Single replacements in a minibinder against a bacterial N-acetyltransferase

The starting design is a helical minibinder of 92 residues, modelled against an N-acetyltransferase from Gammaproteobacteria. All structures and binding effects described here are predicted by computation; none is measured in an experiment.

Target sequence: MHAIKLTSTHCIIRPFQLKDLECFAEYRGQESVARYQSWSNYSYQDAVKLFEAMDYSTFGSIGQWYQLAIVAKKGDSLLGDLAIHFVDEQQLEIGFTVAPQFQGQGIASEAVSALLAYVFTHLKIHRVTATTDVNNVASYKLLEKLKFRREAHFIQNIFFKGKWGDEYQYALLRSESVSRK

Starting binder sequence: RRRRSRRERYRERRRNRGRASPLARFLLRILDPLLAPMRVLGHELFRLQFGAGAEDPDGDDETNRERVDRLQAELAAFRPIERELDAAIDAA

Backbone model:
């Protein structure tokens, strides 16, 4: 099996397809999305380059990174995306974005939860990390809601968009995701 | 109906290598450090394409798009090596 497809209550998480790229480039180009990201004027051609670099037949390969689409279960419209980097056999790091028009509806929480369940139970991953700008309140509050622990505050660790900035790093263990009282 | 390429079938088998023979698993462990440069490049590309990739505060003339292109080219240079390693593992 080489294609990932996860189903949640309202979403499907799947490989990107060519039809997704216009919407993807559109929301990445919006200032509110680009504020904490490495781009300023994200174009359709940037999205095509990202898509062409993806080889989903290798999903799970150590050292590789993959972008996944979050789509509506009804109608298949693109709602956002997830990113996964397989650090080693037991660890991966993630990122997530929801298109601005769909924010505030629980989509990121639902999609990340589905991904976490898959990687912890199916792939037997030990530890998942996520890193975010300290000013990205929505992003780190979501991680905390999902029971990630803040493990680090990196002070002025990244020069980004003309300024030194701080990051938080969060982590979640498999044993923490399945623990119940 | 589309037939799967040899490359696609090979990559599917690699994805399932947790069920490989003890010899193949041993070879994978020994050869895995040769892929360390790919992991470093992959992490940097992940940061650039999704997150906040670090910029050079002293200002070089490489744009983030050029940096992405360079990293992708460097990763592509490792693809022949990766294919040779996978073939060696499958032969075990």
């Amino acid at each position: 099996m080489h294609a990932i497809k996860l189903t949640s209550t309202h979403c499907i998480i799947r490989p990107f397809q060519l039809k997704d790229l216009e919407c993807f480039a559109e929301y990445r180009g919006q200032e509110s999305v680009a504020r904490y990201q490495s781009w300023s004027n994200y174009s359709y051609q940037d999205a095509v380059k990202l898509f062409e670099a993806m080889d989903y037949s290798t999903f799970g390969s150590i050292g590789q990174w993959y972008q996944l689409a979050i789509v509506a279960k009804k109608g298949d419209s693109l709602l956002g995306d997830l990113a996964i980097h397989f650090v080693d056999e037991q660890q991966l790091e993630i990122g997530f974005t929801v298109a601005p028009q769909f924010q505030g509806q629980g989509i990121a929480s639902e999609a990340v939860s589905a991904l976490l369940a898959y990687v912890f139970t199916h792939l037997k991953i030990h530890r998942v990390t996520a890193t975010t700008d300290v000013n990205n309140v929505a992003s780190y509050k979501l991680l905390e809601k999902l029971k990630f622990r803040r493990e680090a505050h990196f002070i002025q660790n990244i020069f980004f968009k003309g300024k030194w900035g701080d990051e938080y790093q969060y982590a979640l263990l498999r044993s923490e995701s399945v623990s119940r009282k | 109906r589309r037939r799967r390429s040899r490359r696609e079938r090979y990559r599917e088998r690699r994805r399932n290598r947790g069920r490989a023979s003890p010899l193949a698993r041993f070879l994978l462990r020994i050869l895995d450090p040769l892929l360390a440069p790919m992991r470093v490049l992959g992490h940097e590309l992940f940061r650039l394409q999704f997150g906040a990739g670090a910029e050079d505060p002293d200002g070089d003339d490489e744009t983030n798009r050029e940096r992405v292109d360079r990293l992708q080219a460097e990763l592509a240079a490792f693809r022949p090596i990766e294919r040779e390693l996978d073939a060696a593992i499958d032969a075990a």

The binder's second helix lies across the target's strands, with Phe46 and Phe50 near target Ala83 and Arg47 paired with target Glu167. The following loop runs past target Ser38 and along the stretch from Ile158 to Lys161. The third helix forms salt bridges to target Asp46 and Lys49. Each variant is compared with its parent, the best design so far.

The first variant has isoleucine in place of Gly42, a second-helix residue that only grazes target Gly63, Trp65 and His85. It underperforms in silico and is dropped. The complex cannot be modelled with confidence, so crowding by the branched side chain is only a possible explanation.

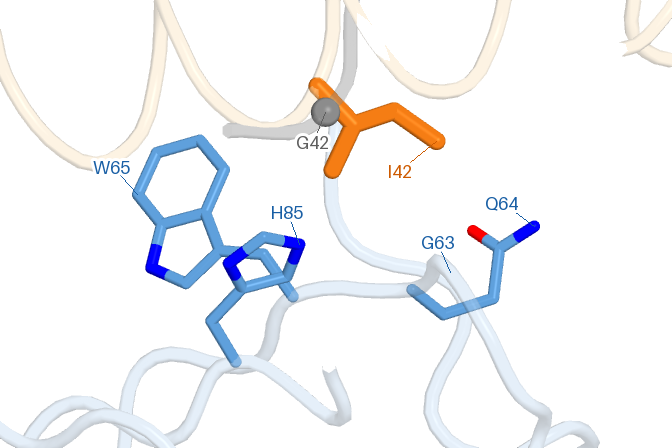
Isoleucine in place of binder Gly42 near target Gly63, Gln64, Trp65 and His85, with the old residue gray, the new one orange and the target's residues blue. Here and below, any dashes link polar atoms that lie close in one sampled model; a bond that most other predictions lack is treated as absent in the text.

Tyrosine in place of Arg47 alters the second-helix residue that forms the salt bridge to target Glu167. Predicted affinity falls, and arginine stays. No reliable binding arrangement emerges, plausibly because a neutral ring cannot supply the charge that paired with the glutamate.

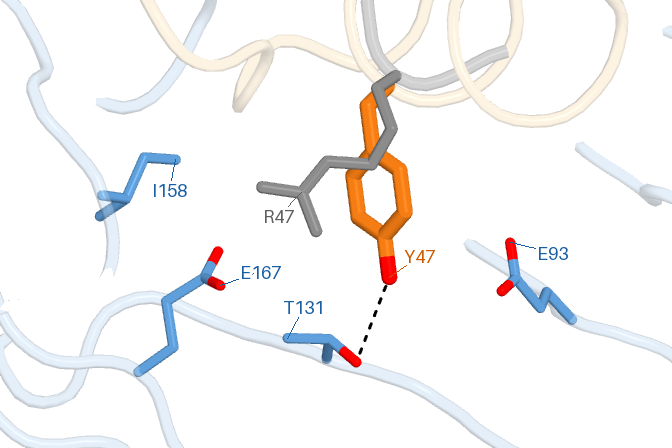
Tyrosine in place of binder Arg47, with target Glu93, Thr131, Ile158 and Glu167.

Glutamine in place of Arg47 puts a flexible amide at the same contact with target Glu167. This variant comes out behind in the prediction, and its position on the target is uncertain. Glutamine is shorter than arginine and uncharged, which suggests that polarity alone is insufficient here.

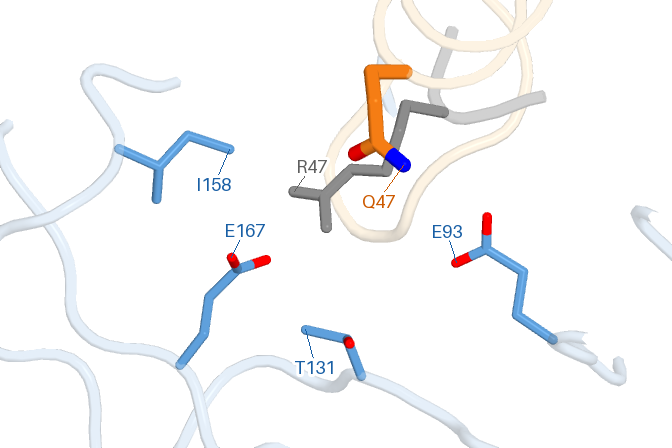
Glutamine in place of binder Arg47, overlaid on the parent's pose beside target Glu93, Thr131, Ile158 and Glu167.

Next is alanine in place of Phe46, whose ring rests against target Trp65, Ala83, His85, Glu93 and Ile94. The modelled interface deteriorates, so phenylalanine is retained. There is no dependable structure to inspect, but a methyl group would probably leave much of this patch uncovered.

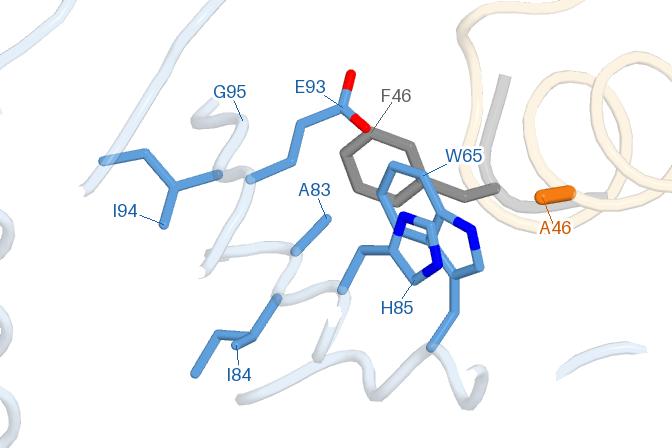
Alanine in place of binder Phe46, among target residues including Trp65, Ala83, His85, Glu93 and Ile94.

In the loop after the second helix, alanine goes in place of Glu55. The glutamate lies against target Phe159 and Phe160, pairs its backbone with that of Phe159, and hydrogen-bonds to the backbone of Lys161. The variant underperforms in silico and is set aside. Its placement is unresolved; the likely cost is a side chain that helped fasten the loop.

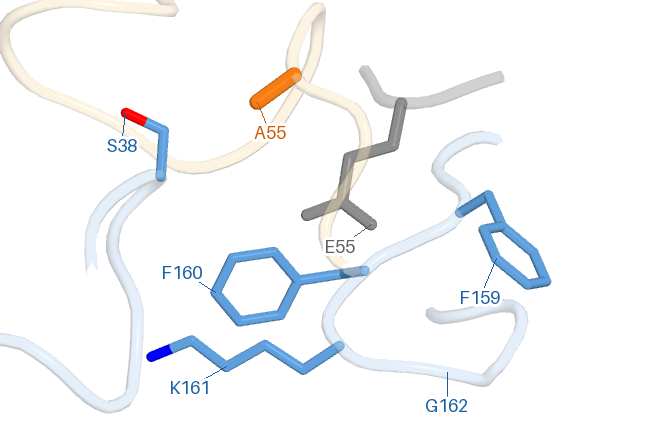
Alanine in place of binder Glu55, with target Ser38, Phe159, Phe160, Lys161 and Gly162.

Further along that loop comes alanine in place of Gly59, which has no lasting contact with the target. Predicted affinity falls, and the complex is again poorly defined. Contacts do not explain this, though the loop may need glycine's flexibility. Since every variant so far has lost a clear placement, the starting design, still the parent, may simply be easy to unsettle.

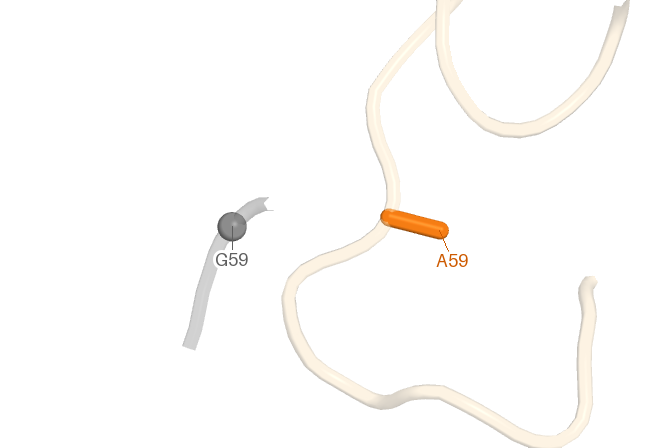
Alanine in place of binder Gly59, overlaid on the parent's pose, with no target residue near enough to draw.

Asparagine in place of Phe50 changes the end of the second helix, where the ring touches target Ala83, Gly95 and Phe96 and the backbone hydrogen-bonds to target Gln37. Predicted affinity rises sharply, and this variant becomes the parent. Asn50 stays against Ala83 and now hydrogen-bonds to target Arg28 and Gln67. The site appears to suit a small amide, which can satisfy polar groups that a phenyl ring cannot.

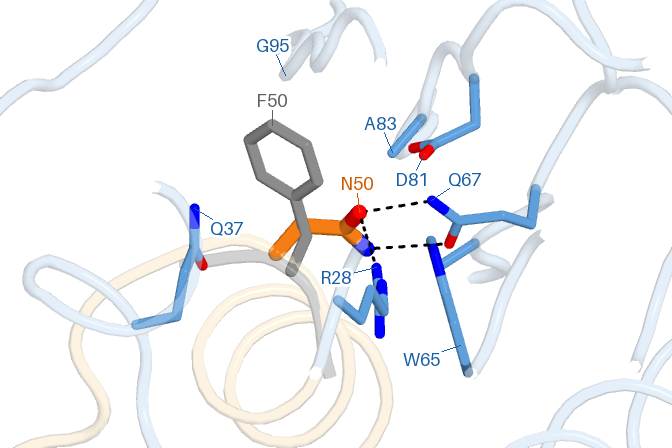
Asparagine in place of binder Phe50, with target residues including Arg28, Gln37, Gln67, Ala83 and Gly95.

Earlier in the second helix, alanine goes in place of Pro33, a residue with no consistent target partner. The modelled interface improves, and the replacement is carried forward with Asn50. Ala33 has no partner either, but in the first helix Arg7 gains contact with target Ile62 and Glu89, and Arg11 hydrogen-bonds to target Gln90. Proline disrupts helical hydrogen bonding, so removing it may let the helices settle differently against the target.

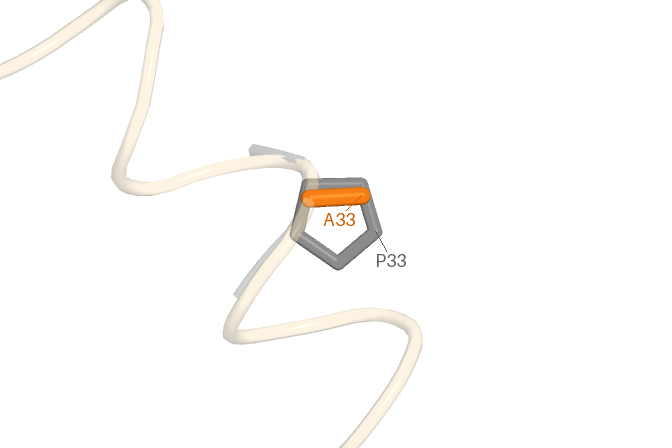
Alanine in place of binder Pro33, with no target residue within drawing range.

Isoleucine in place of Glu55 changes the loop residue that, in this parent, lies along target Phe159 and Phe160 and hydrogen-bonds to the backbones of Phe159, Lys161 and Gly162. The variant comes out behind in the prediction, and glutamate stays. Ile55 holds none of these contacts. Binder Asp61 gains contact with target Trp39, among other shifts, but Arg11 and Gly51 lose hydrogen bonds. Together with the alanine result, this suggests that glutamate's polar tip secures the loop in a way that hydrophobic side chains do not.

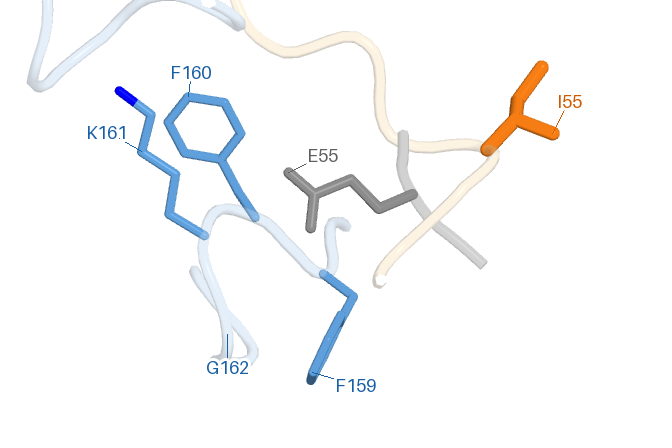
Isoleucine in place of binder Glu55, beside target Phe159, Phe160, Lys161 and Gly162.

On the third helix, histidine goes in place of Arg65, which forms a salt bridge with target Asp46 and hydrogen-bonds to the backbone of target Asn41. Predicted affinity is about level, so the parent stands. His65 touches Asp46 and hydrogen-bonds to it, apparently an adequate substitute for the charge pair.

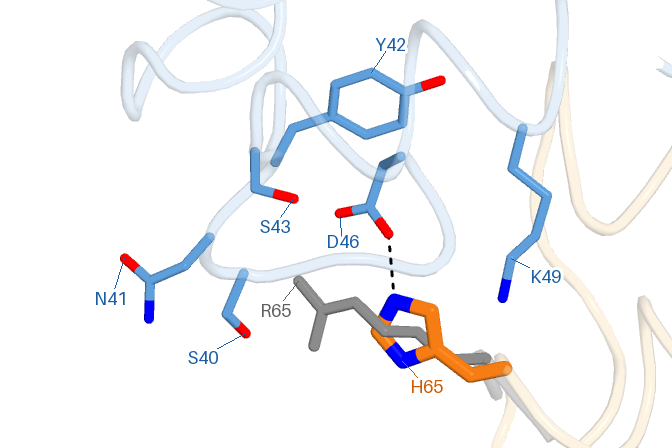
Histidine in place of binder Arg65, with target residues including Asn41, Asp46 and Lys49.

Near the binder's amino terminus, glycine in place of Ser5 changes a loop residue that brushes target Phe59 and Gly60. The prediction hardly moves, and serine is kept. Gly5 makes no persistent contact, and the faint original one probably contributed little.

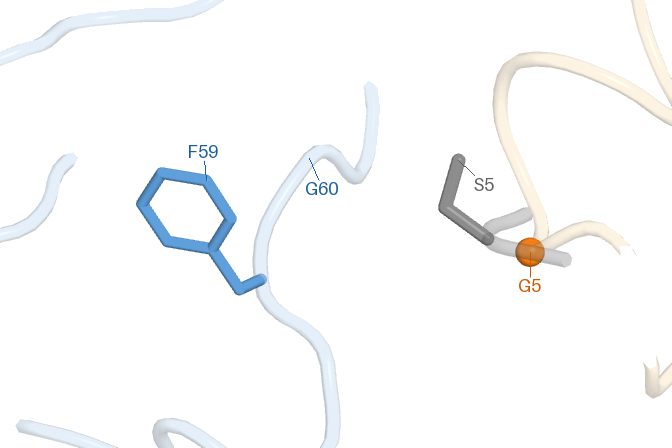
Glycine in place of binder Ser5, near target Phe59 and Gly60.

Tyrosine in place of Gly42 puts a ring where the second helix skims target Gly63, Trp65 and His85. The modelled interface deteriorates, and the variant is discarded. Tyr42 does rest against target Gly63 and Gln64, and binder Arg39 and His43 gain contacts. However, binder Arg7 gives up its packing with target Phe86, Glu89 and Leu123 while picking up Gly60. As with isoleucine, bulk at this close approach may disturb the fit of the rest of the binder.

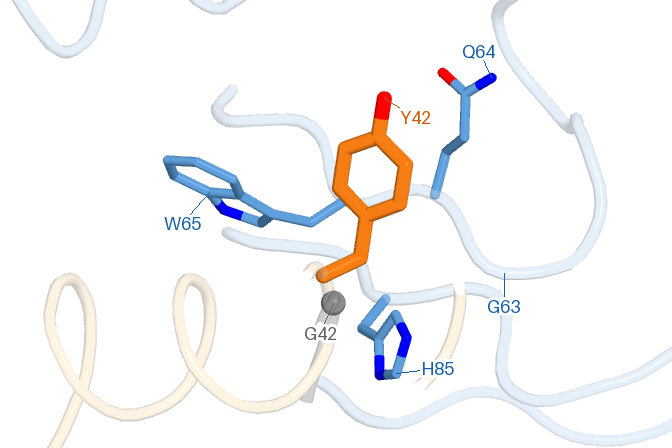
Tyrosine in place of binder Gly42, with target Gly63, Gln64, Trp65 and His85.

Phenylalanine in place of Gln49 alters a second-helix residue that leans on target Trp65 and hydrogen-bonds through its backbone to target Arg28. The variant roughly ties with the parent in silico and is not adopted. Phe49 keeps both contacts and adds target Trp39, Tyr42 and Leu50, with further packing gained nearby. Binder Gly51, however, loses hydrogen bonds to target Gln37 and Ser38, which may cancel the benefit.

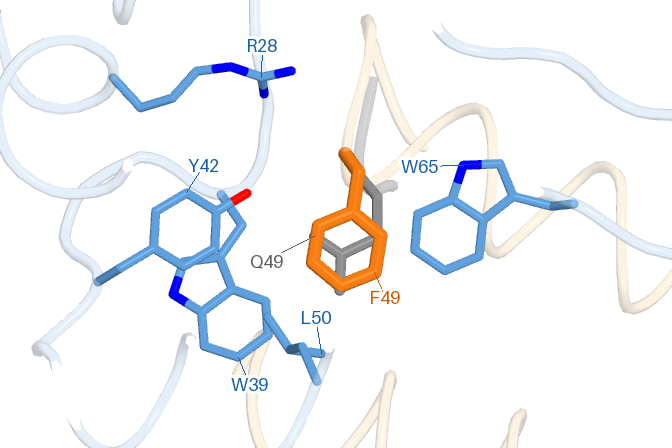
Phenylalanine in place of binder Gln49, among target Arg28, Trp39, Tyr42, Leu50 and Trp65.

Lysine goes in place of Arg39, also on the second helix. In this parent the arginine touches target Ile62 and Val87, hydrogen-bonds to the Val87 backbone and forms a salt bridge with target Glu89. Predicted affinity is essentially unchanged, and arginine remains. Lys39 lies against target Ile62 and Asp88 without either polar interaction, so those bonds seem dispensable.

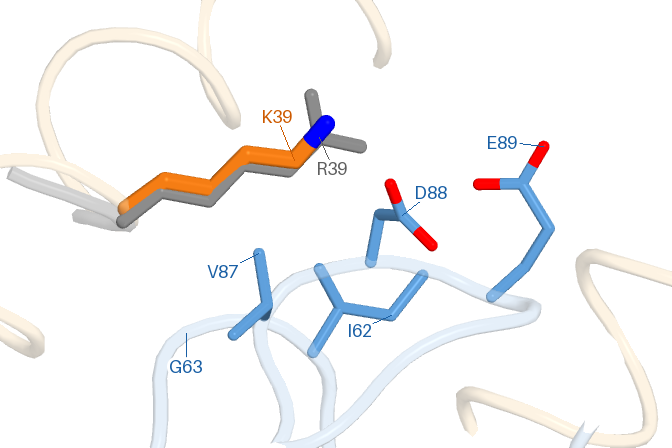
Lysine in place of binder Arg39, with target Ile62, Gly63, Val87, Asp88 and Glu89.

Glutamine in place of Arg2 removes a charge from the amino-terminal loop, at a residue in glancing contact with target His122. The two designs come out about even in the prediction, leaving the parent as it is. Gln2 has no regular partner, consistent with a position that matters little to the interface.

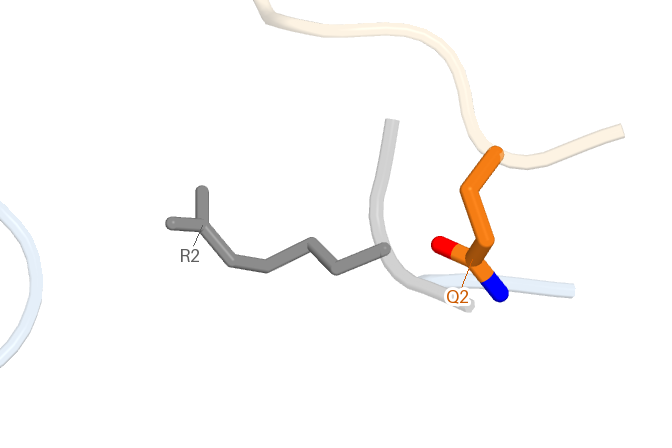
Glutamine in place of binder Arg2, with the parent overlaid on the variant's pose and no target residue close enough to show.

Aspartate in place of Gln49 brings a negative charge to the position touching target Trp65 and Arg28. Predicted affinity falls, and glutamine is kept. Locally, Asp49 preserves the old contacts and adds a salt bridge to Arg28 and a hydrogen bond to target Trp39. Elsewhere, binder Arg7 loses target Ile62 and Glu89, and Arg11 loses target Gln90. Those losses, perhaps with the cost of placing a charge among aromatic residues, may outweigh the new bonds.

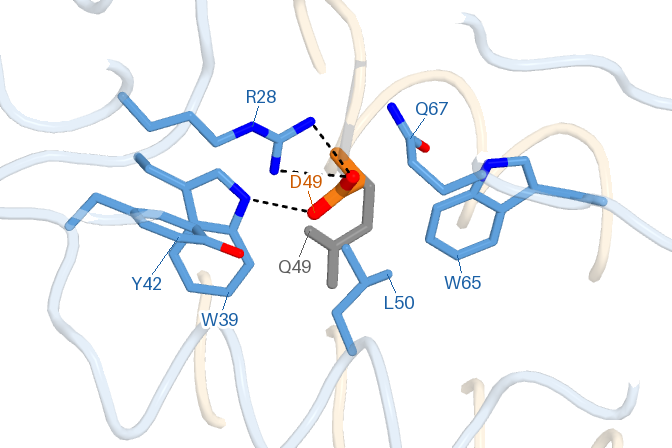
Aspartate in place of binder Gln49, with target residues including Arg28, Trp39 and Trp65.

Lysine in place of Arg47 changes the partner of target Glu167 to another basic residue. The modelled interface holds steady, and the parent is retained. Lys47 keeps the salt bridge, while binder Arg65 gains a hydrogen bond to the backbone of target Ser40. Positive charge is the likely requirement at position 47, although tyrosine and glutamine were tried on an earlier parent.

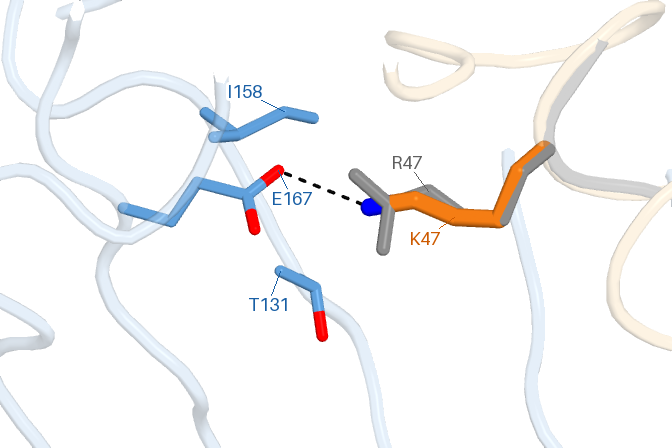
Lysine in place of binder Arg47, beside target Thr131, Ile158 and Glu167.

Leucine in place of Ala20 enlarges a residue in the loop between the first two helices that has no sustained target contact. The variant outperforms the parent in silico and takes over from it. Leu20 also stays clear of the target. Binder Arg11 gains packing against target Gln90 and loses a hydrogen bond to the backbone of target Leu123. These small shifts do not clearly explain the gain; leucine may help position the first helix from within the binder.

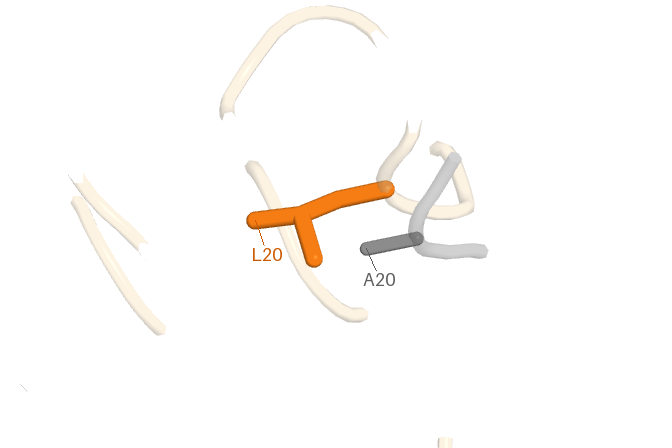
Leucine in place of binder Ala20, with no target residue near enough to appear.

This last variant is the best overall, carrying leucine in place of Ala20, alanine in place of Pro33 and asparagine in place of Phe50. It comes out far ahead of the starting design in the prediction, and its interface is modelled with confidence.

Final binder sequence: RRRRSRRERYRERRRNRGRLSPLARFLLRILDALLAPMRVLGHELFRLQNGAGAEDPDGDDETNRERVDRLQAELAAFRPIERELDAAIDAA

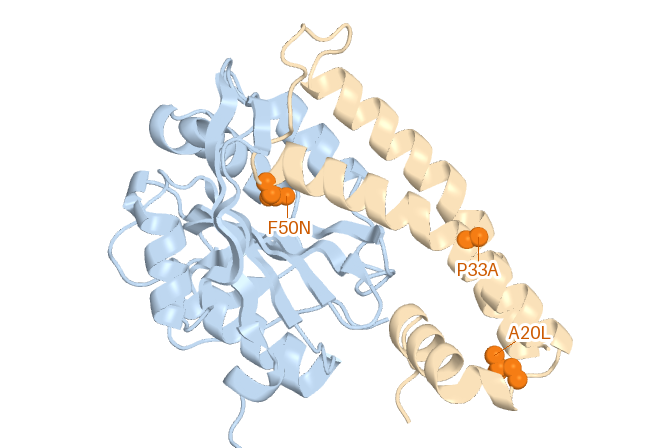
The whole final complex, with the target pale blue, the binder pale orange and the changed side chains Leu20, Ala33 and Asn50 as orange spheres.

For this target, the predictions favor a helix across the strands that combines aromatic packing with well-placed polar groups. Binder position 46 favors a large ring over target Trp65, Ala83 and His85. Position 47 favors arginine or lysine opposite target Glu167. Position 50, the source of the largest predicted gain, favors asparagine reaching target Arg28 and Gln67. In the following loop, glutamate is preferred at position 55, along target Phe159 to Lys161.

The predictions also tend to favor designs that keep binder Arg7 and Arg11 against the target around Glu89 and Gln90. Away from the interface, they prefer alanine at position 33 and leucine at 20. Positions 2, 5, 39 and 65 tolerate the replacements tried, and 49 accepts glutamine or phenylalanine. The models argue against bulk at 42, alanine at 46 or 59, a neutral residue at 47, aspartate at 49 and a nonpolar residue at 55. Extra contacts at one position do not ensure higher predicted affinity when others are lost across the interface.